Side-chain replacements in a minibinder against TraD

The target, from the conjugal transfer protein TraD of Alphaproteobacteria, has the sequence: MRAWVVKRRERTKQLIELGGLVVKAGLVDLTDDDRPTLYGALLTVADKLSGPERDHALTVWKRRGRRAFAHEAEQLHDRISSNPQPTSRESGS

The starting binder, a helical design of 87 residues, has the sequence: SKEESNMRYLMAIFAHEYYMVRLAKKVPTGTKEQIAKAKKSVESHEESVKALKDMEDEFTDDQKEMTKPLEEAVTKAKAAVEAAAAQ

Here is the predicted structure of the unmutated complex.
Amino acid sequence: MRAWVVKRRERTKQLIELGGLVVKAGLVDLTDDDRPTLYGALLTVADKLSGPERDHALTVWKRRGRRAFAHEAEQLHDRISSNPQPTSRESGS
Amino acid sequence: SKEESNMRYLMAIFAHEYYMVRLAKKVPTGTKEQIAKAKKSVESHEESVKALKDMEDEFTDDQKEMTKPLEEAVTKAKAAVEAAAAQ
């Protein structure tokens, strides 16, 4: 496989993963997918990490994120182990 | 490892499926602006499905089964957006 194909696949995967974090945090639903609002929220996070609270914030956020990933992995394992059936997409209009 | 990386990626894929499922439910009652945003989101997720198919050689048969819900959700979301945009 050519090297540029491998690099493109990895870049695409990384971007999908980053977008997945925004979705999992609920930010798309909470902002009604308003891109300027999402960007502004991220800039506010970046401001905190550029200041004196950086090390504390990273420690706290990493612990919370690890817990969220563990819970998600547990749910995914349960879904796969339960031999999933075609889910009925019951509409709540 | 490559297997661990693929599983982390597949967890992200399930997040995108959830987004497509919710988008398909919202768009029939959406404003024109919301429908236009939904169309762009569906187009981006069609690119994600294309990327999954381009990387199928990295997945086991069981892992390929894990990506089918996203593909289905994107197809349904596309249909919902097209129906809403036609009104």

The largely helical target site includes a basic group (Arg8, Arg9, Lys13), a mostly nonpolar stretch from Ile16 to Val23, an acidic segment from Asp29 to Asp34, and a face bearing Phe69, Leu76 and Arg79. All structures and effects on binding described here are computed predictions, not measurements. Each mutant is built on the running best, initially the starting binder.

In the mutant combining His16 to Met and Val21 to Met, predicted recognition of the target is poorer than at the start. Both positions lie in the binder's first helix. Neither design can be placed reliably on the target, so contacts offer no explanation.

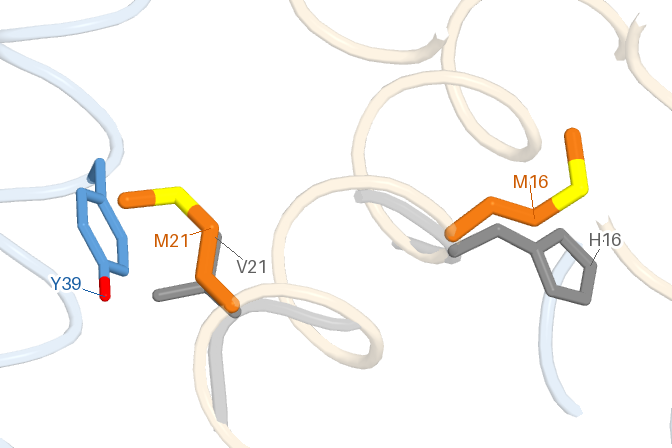
His16 to Met and Val21 to Met are shown with target Tyr39, the old binder overlaid on the new pose, with old side chains gray, new ones orange and target residues blue. Here and below, any dashes link polar atoms that lie close in one sampled model; the discussion ignores those that don't recur across predictions.

The modeled complex suggests that Tyr9 to Leu greatly tightens binding. The binder now takes a defined position, with this first-helix leucine against target Lys13 and Ile16. A smaller aliphatic side chain probably fits between the lysine stem and the isoleucine more easily than a phenol ring. This mutant becomes the running best.

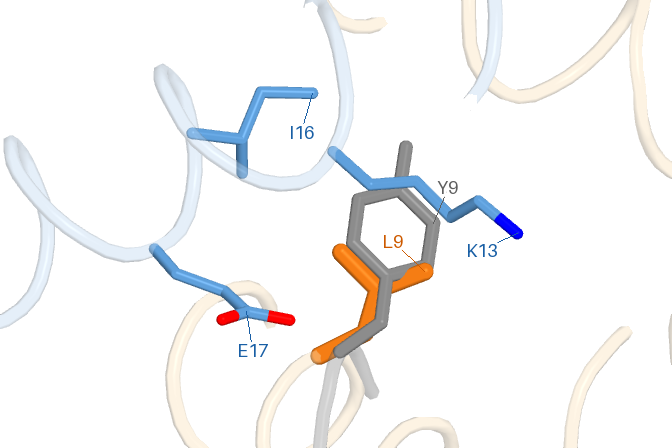
Tyr9 to Leu is shown with target Lys13, Ile16 and Glu17.

Together, Met11 to Arg, Lys37 to Glu and Asp57 to Asn are expected to weaken binding sharply. Met11 rests on target Phe69 and Glu72, whereas arginine meets Glu72 and Leu76. In the second helix, position 37 switches its salt bridge from target Asp34 to Arg35, and position 57 loses its bridge to target Arg9. Lost packing and altered charge pairing may both contribute.

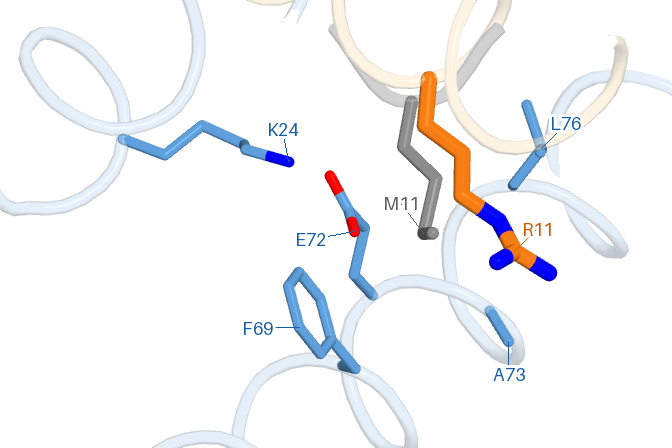
Met11 to Arg is shown with target Phe69, Glu72 and Leu76.

When Gln34 to His, Asp57 to Gln and Glu58 to Asp enter the running best, predicted binding declines steeply. Position 34 loses a hydrogen bond to target Asp32. Positions 57 and 58 give up their salt bridges to target Arg9, and 58 also its bridge to Lys13, plausibly loosening the second helix at both ends.

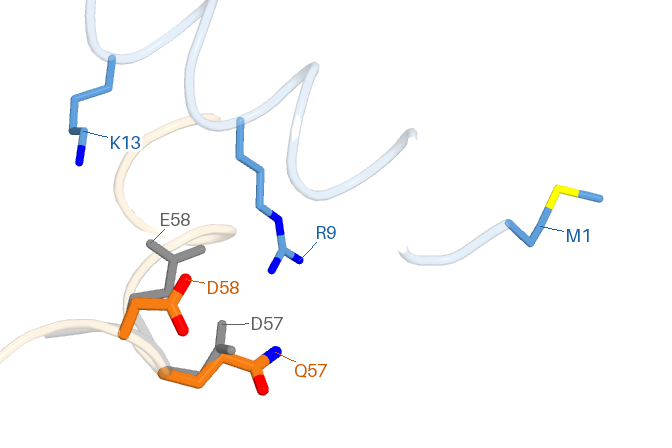
Asp57 to Gln and Glu58 to Asp are shown with target Met1, Arg9 and Lys13.

In terms of computed binding, Met66 to Tyr is neither a gain nor a loss. This third-helix position trades contact with target Leu76 and Arg79 for contact with Ile80, apparently an even exchange. Methionine stays.

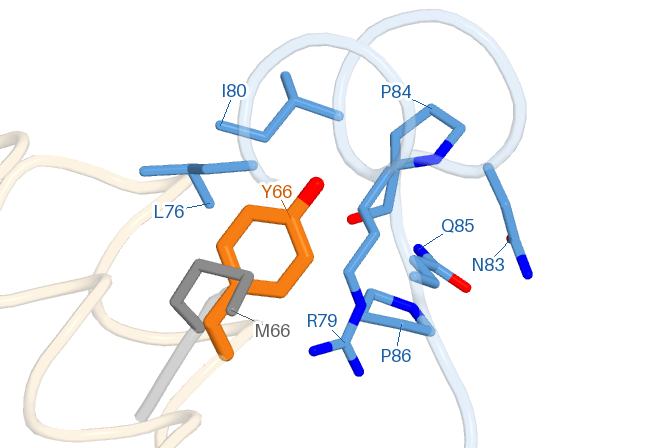
Met66 to Tyr is shown with target Leu76, Arg79 and Ile80.

With Phe14 to Thr and Ser48 to Met, predicted recognition is much improved over the running best. Phe14, in the first helix, lies against target Leu76, while threonine only grazes Leu76 and Arg79. Both residues at second-helix position 48 contact target Ile16, but methionine offers more nonpolar surface and may suit it better. The two effects cannot be separated, and both replacements are carried forward.

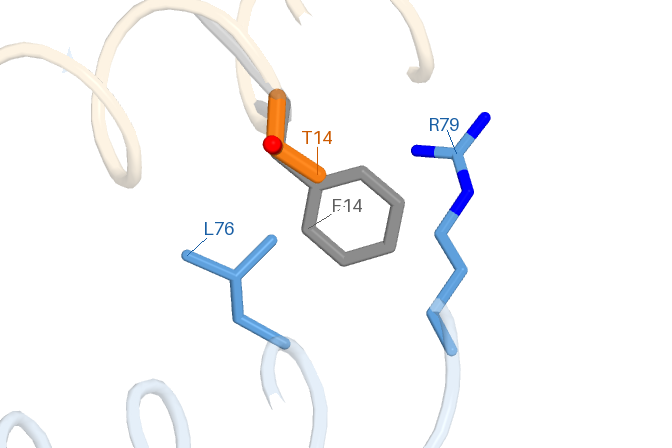
Phe14 to Thr is shown with target Leu76 and Arg79.

The modeled complex suggests that Asp54 to Glu does not appreciably change binding. A backbone hydrogen bond to target Arg9 persists, and the salt bridge moves from target Arg8 to Arg9. The longer acid seems to gain nothing by changing partners, and Asp54 stays.

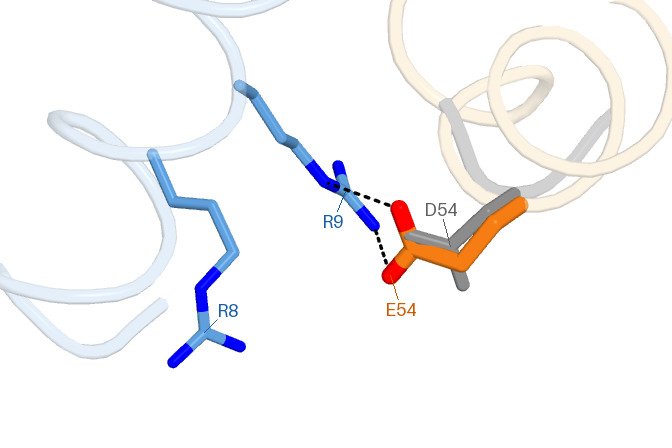
Asp54 to Glu is shown with target Arg8 and Arg9.

Asp57 to Asn, on its own, is expected to weaken binding. The salt bridge to target Arg9 becomes a hydrogen bond. Because the two side chains are nearly the same size, the negative charge is probably what matters.

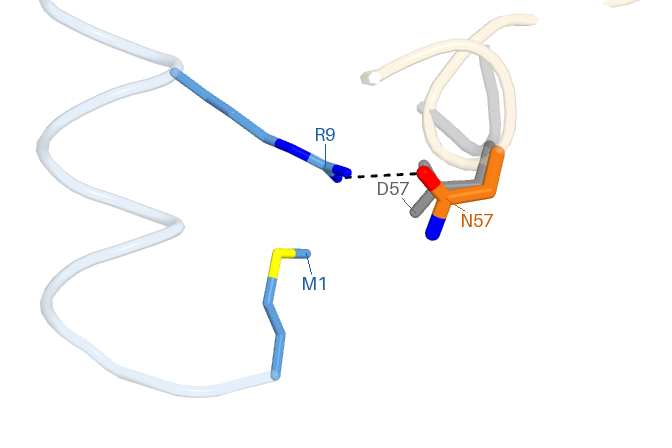
Asp57 to Asn is shown with target Met1 and Arg9.

When His16 to Leu, Lys37 to Asn and Asp54 to Glu are introduced, modeled binding declines. His16 lies over target Gly19 and Gly20 and hydrogen-bonds to the backbone of target Ile16 and Gly20. Leucine cannot form these bonds and only skims the surface. Asn37 loses the lysine's hydrogen bond to the target Asp32 backbone and its salt bridge to Asp34. Glu54 keeps the aspartate's contacts and is neutral alone, which points to position 16, 37 or both.

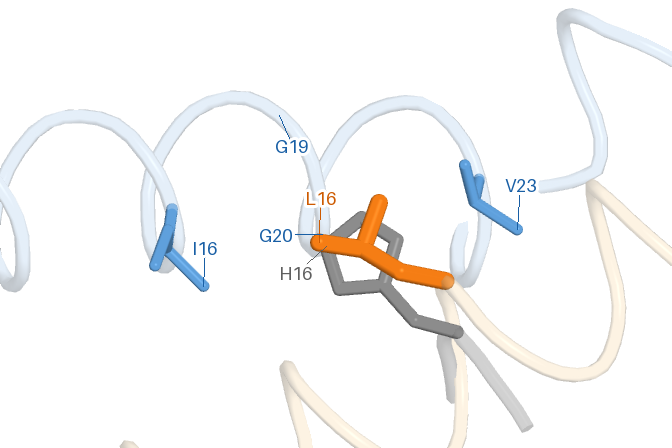
His16 to Leu is shown with target Ile16, Gly19, Gly20 and Val23.

For predicted binding, Thr14 to Ser is a step backward. Serine retains a light touch on target Arg79 but none on Leu76, and binder Leu9 loses contact with target Ile16. Threonine's methyl group may supply useful nonpolar surface, although such faint contacts explain little.

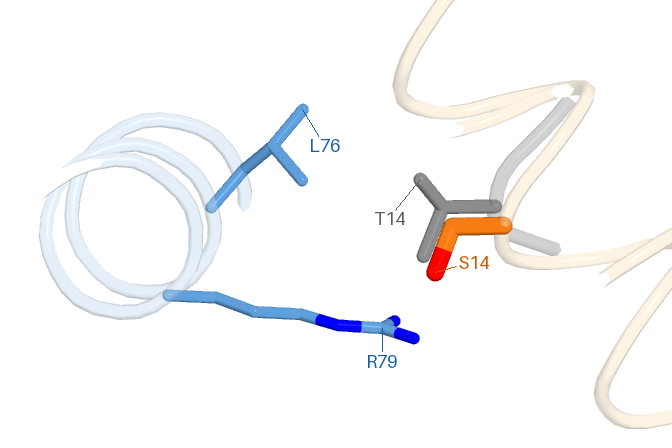
Thr14 to Ser is shown with target Leu76 and Arg79.

In the Pro69 to Leu mutant, computed recognition about equals that of the running best. The third-helix proline only brushes target Arg79, and leucine has no lasting partner. Binder Leu9 leaves target Ile16 and binder Glu17 loses its salt bridge to target Arg79, without evident cost. The running best is unchanged.

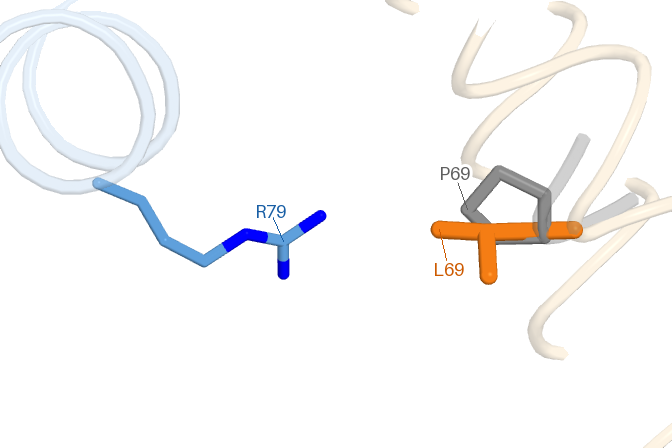
Pro69 to Leu is shown with target Arg79.

The modeled complex suggests that Lys37 to Leu, Ala51 to Thr and Met66 to Gln together loosen binding. Leu37 leans on target Arg35 in place of the lysine's polar bonds to Asp32 and Asp34. Thr51 meets target Thr12 more fully than alanine, while Gln66 keeps only slight contact with target Leu76. Binder Lys26, Gln34 and Asp54 also lose polar bonds, which new contacts from binder Ala15 and Tyr18 apparently fail to offset.

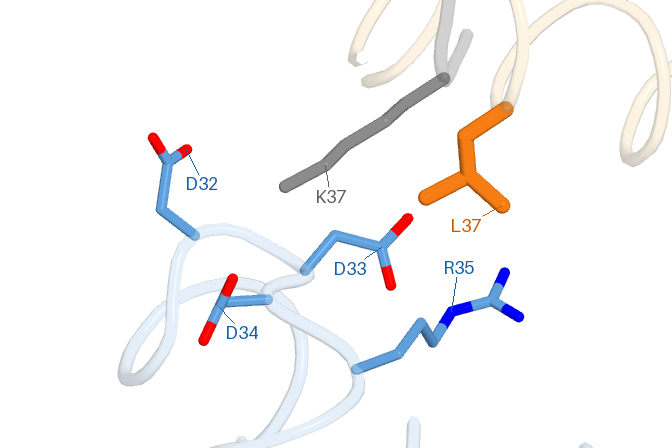
Lys37 to Leu is shown with target Asp32, Asp33, Asp34 and Arg35.

Tyr18 to Gln with Met55 to Gln is expected to weaken binding. First-helix position 18 loses its hydrogen bond to target Arg79. Met55 spans target Arg9, Thr12 and Lys13, whereas glutamine misses Thr12 and, being polar, may suit the arginine and lysine stems less well. Either replacement could be responsible.

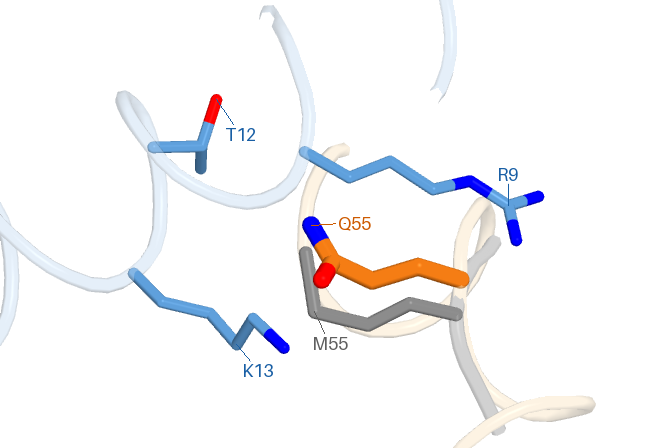
Met55 to Gln is shown with target Arg9, Thr12 and Lys13.

When Leu52 to Gln and Glu58 to Leu are introduced, predicted binding declines. Position 52 no longer covers target Ile16, and position 58 loses salt bridges to target Arg9 and Lys13. Binder Met55 also withdraws from target Thr12 and Lys13. These losses seem to outweigh any relief from removing an acid near target Glu10.

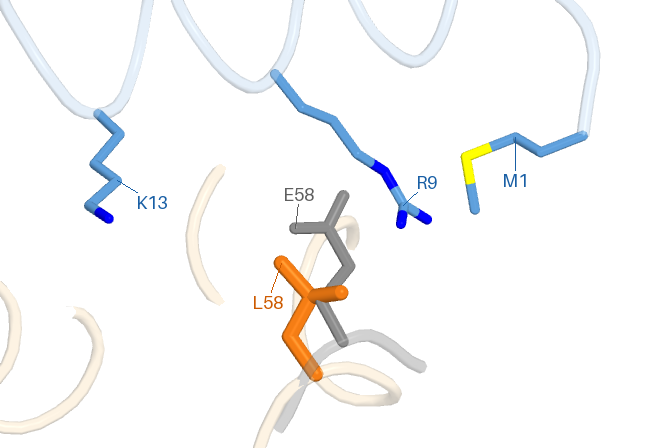
Glu58 to Leu is shown with target Met1, Arg9 and Lys13.

In terms of modeled binding, Asp54 to Gln is neither a gain nor a loss, and it is not kept. The salt bridge to target Arg8 disappears while the backbone hydrogen bond to Arg9 remains. Charge thus appears dispensable here, unlike at binder position 57.

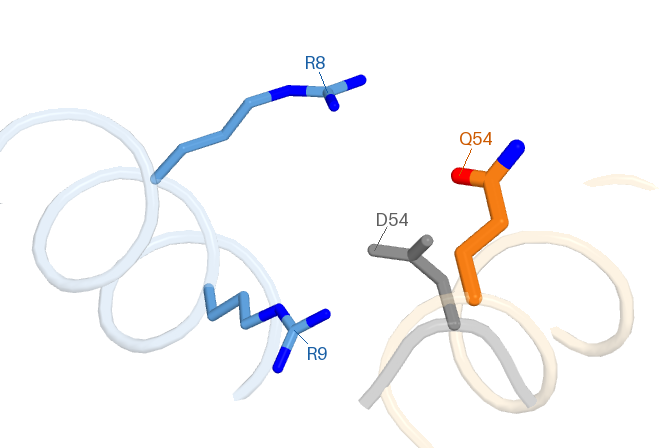
Asp54 to Gln is shown with target Arg8 and Arg9.

In the mutant combining Tyr18 to Glu, Glu43 to Lys and Pro69 to Leu, predicted recognition is improved, and all three are carried forward. The hydrogen bond from position 18 to target Arg79 becomes a salt bridge, and binder Thr14 settles against target Leu76. Position 43 has no stable target contact before or after, and Leu69, neutral alone, just grazes Arg79 as proline does. The new charge pair is the likeliest cause, though no mutant isolates it.

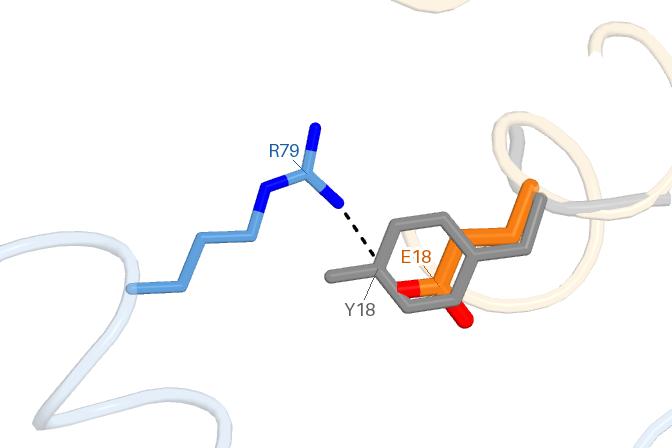
Tyr18 to Glu is shown with target Arg79.

The modeled complex suggests that Glu58 to Asp leaves binding about the same, so glutamate stays. The shorter acid keeps the salt bridge to target Arg9. It loses the bridge to target Lys13 but also moves away from the like charge of Glu10, and these effects may cancel.

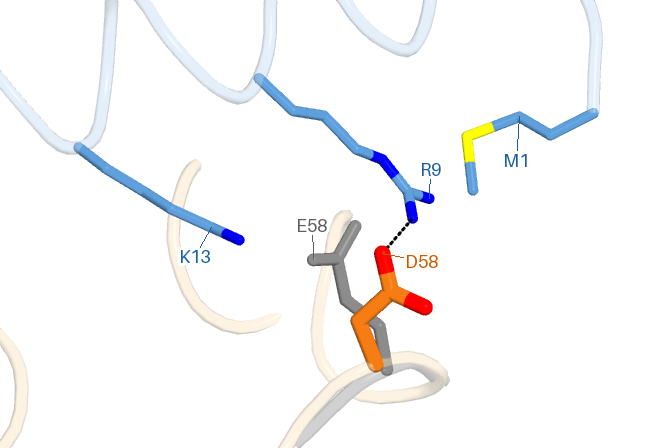
Glu58 to Asp is shown with target Met1, Arg9 and Lys13.

The best design overall carries Tyr9 to Leu, Phe14 to Thr, Tyr18 to Glu, Glu43 to Lys, Ser48 to Met and Pro69 to Leu. Its interface is modeled with confidence, and it is predicted to bind far better than the start.

Its sequence is: SKEESNMRLLMAITAHEEYMVRLAKKVPTGTKEQIAKAKKSVKSHEEMVKALKDMEDEFTDDQKEMTKLLEEAVTKAKAAVEAAAAQ

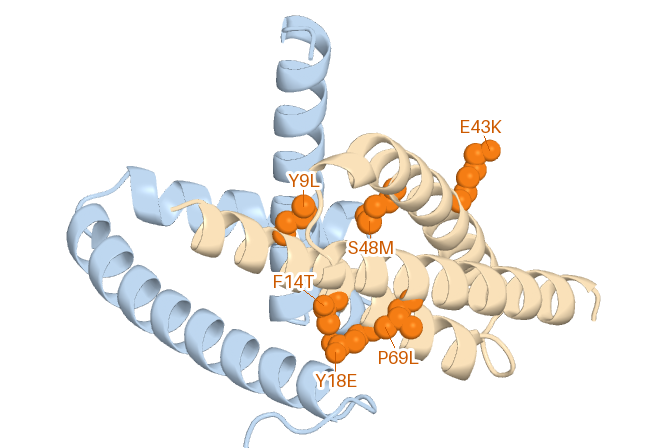
The whole final complex is shown with the target pale blue, the binder pale orange and side chains that differ from the start as orange spheres.

The predictions favor a binder with a nonpolar center bordered by complementary charges. Leucine at position 9, against target Lys13, gives the clearest single gain. Binder Met48 and Leu52 cover target Ile16, Met55 lies across the basic group, and Met11 meets target Phe69. Binder His16 supplies hydrogen bonds where the target's glycines leave backbone accessible. Support for these last five positions comes only from combined replacements. At position 14, threonine is preferred to serine beside target Leu76.

Around this center, the predictions favor acids at binder positions 57 and 58 facing target Arg9, an acid at 18 facing target Arg79, and Gln34 and Lys37 facing the target's acidic loop. Of these, only the charge at 57 is shown to matter on its own. Positions 54, 66 and 69 tolerate the single replacements tried. The predictions argue against tyrosine at 9 and a neutral amide at 57 and, less directly, against polar residues at 11, 52 or 55 and the removal of His16 or Lys37.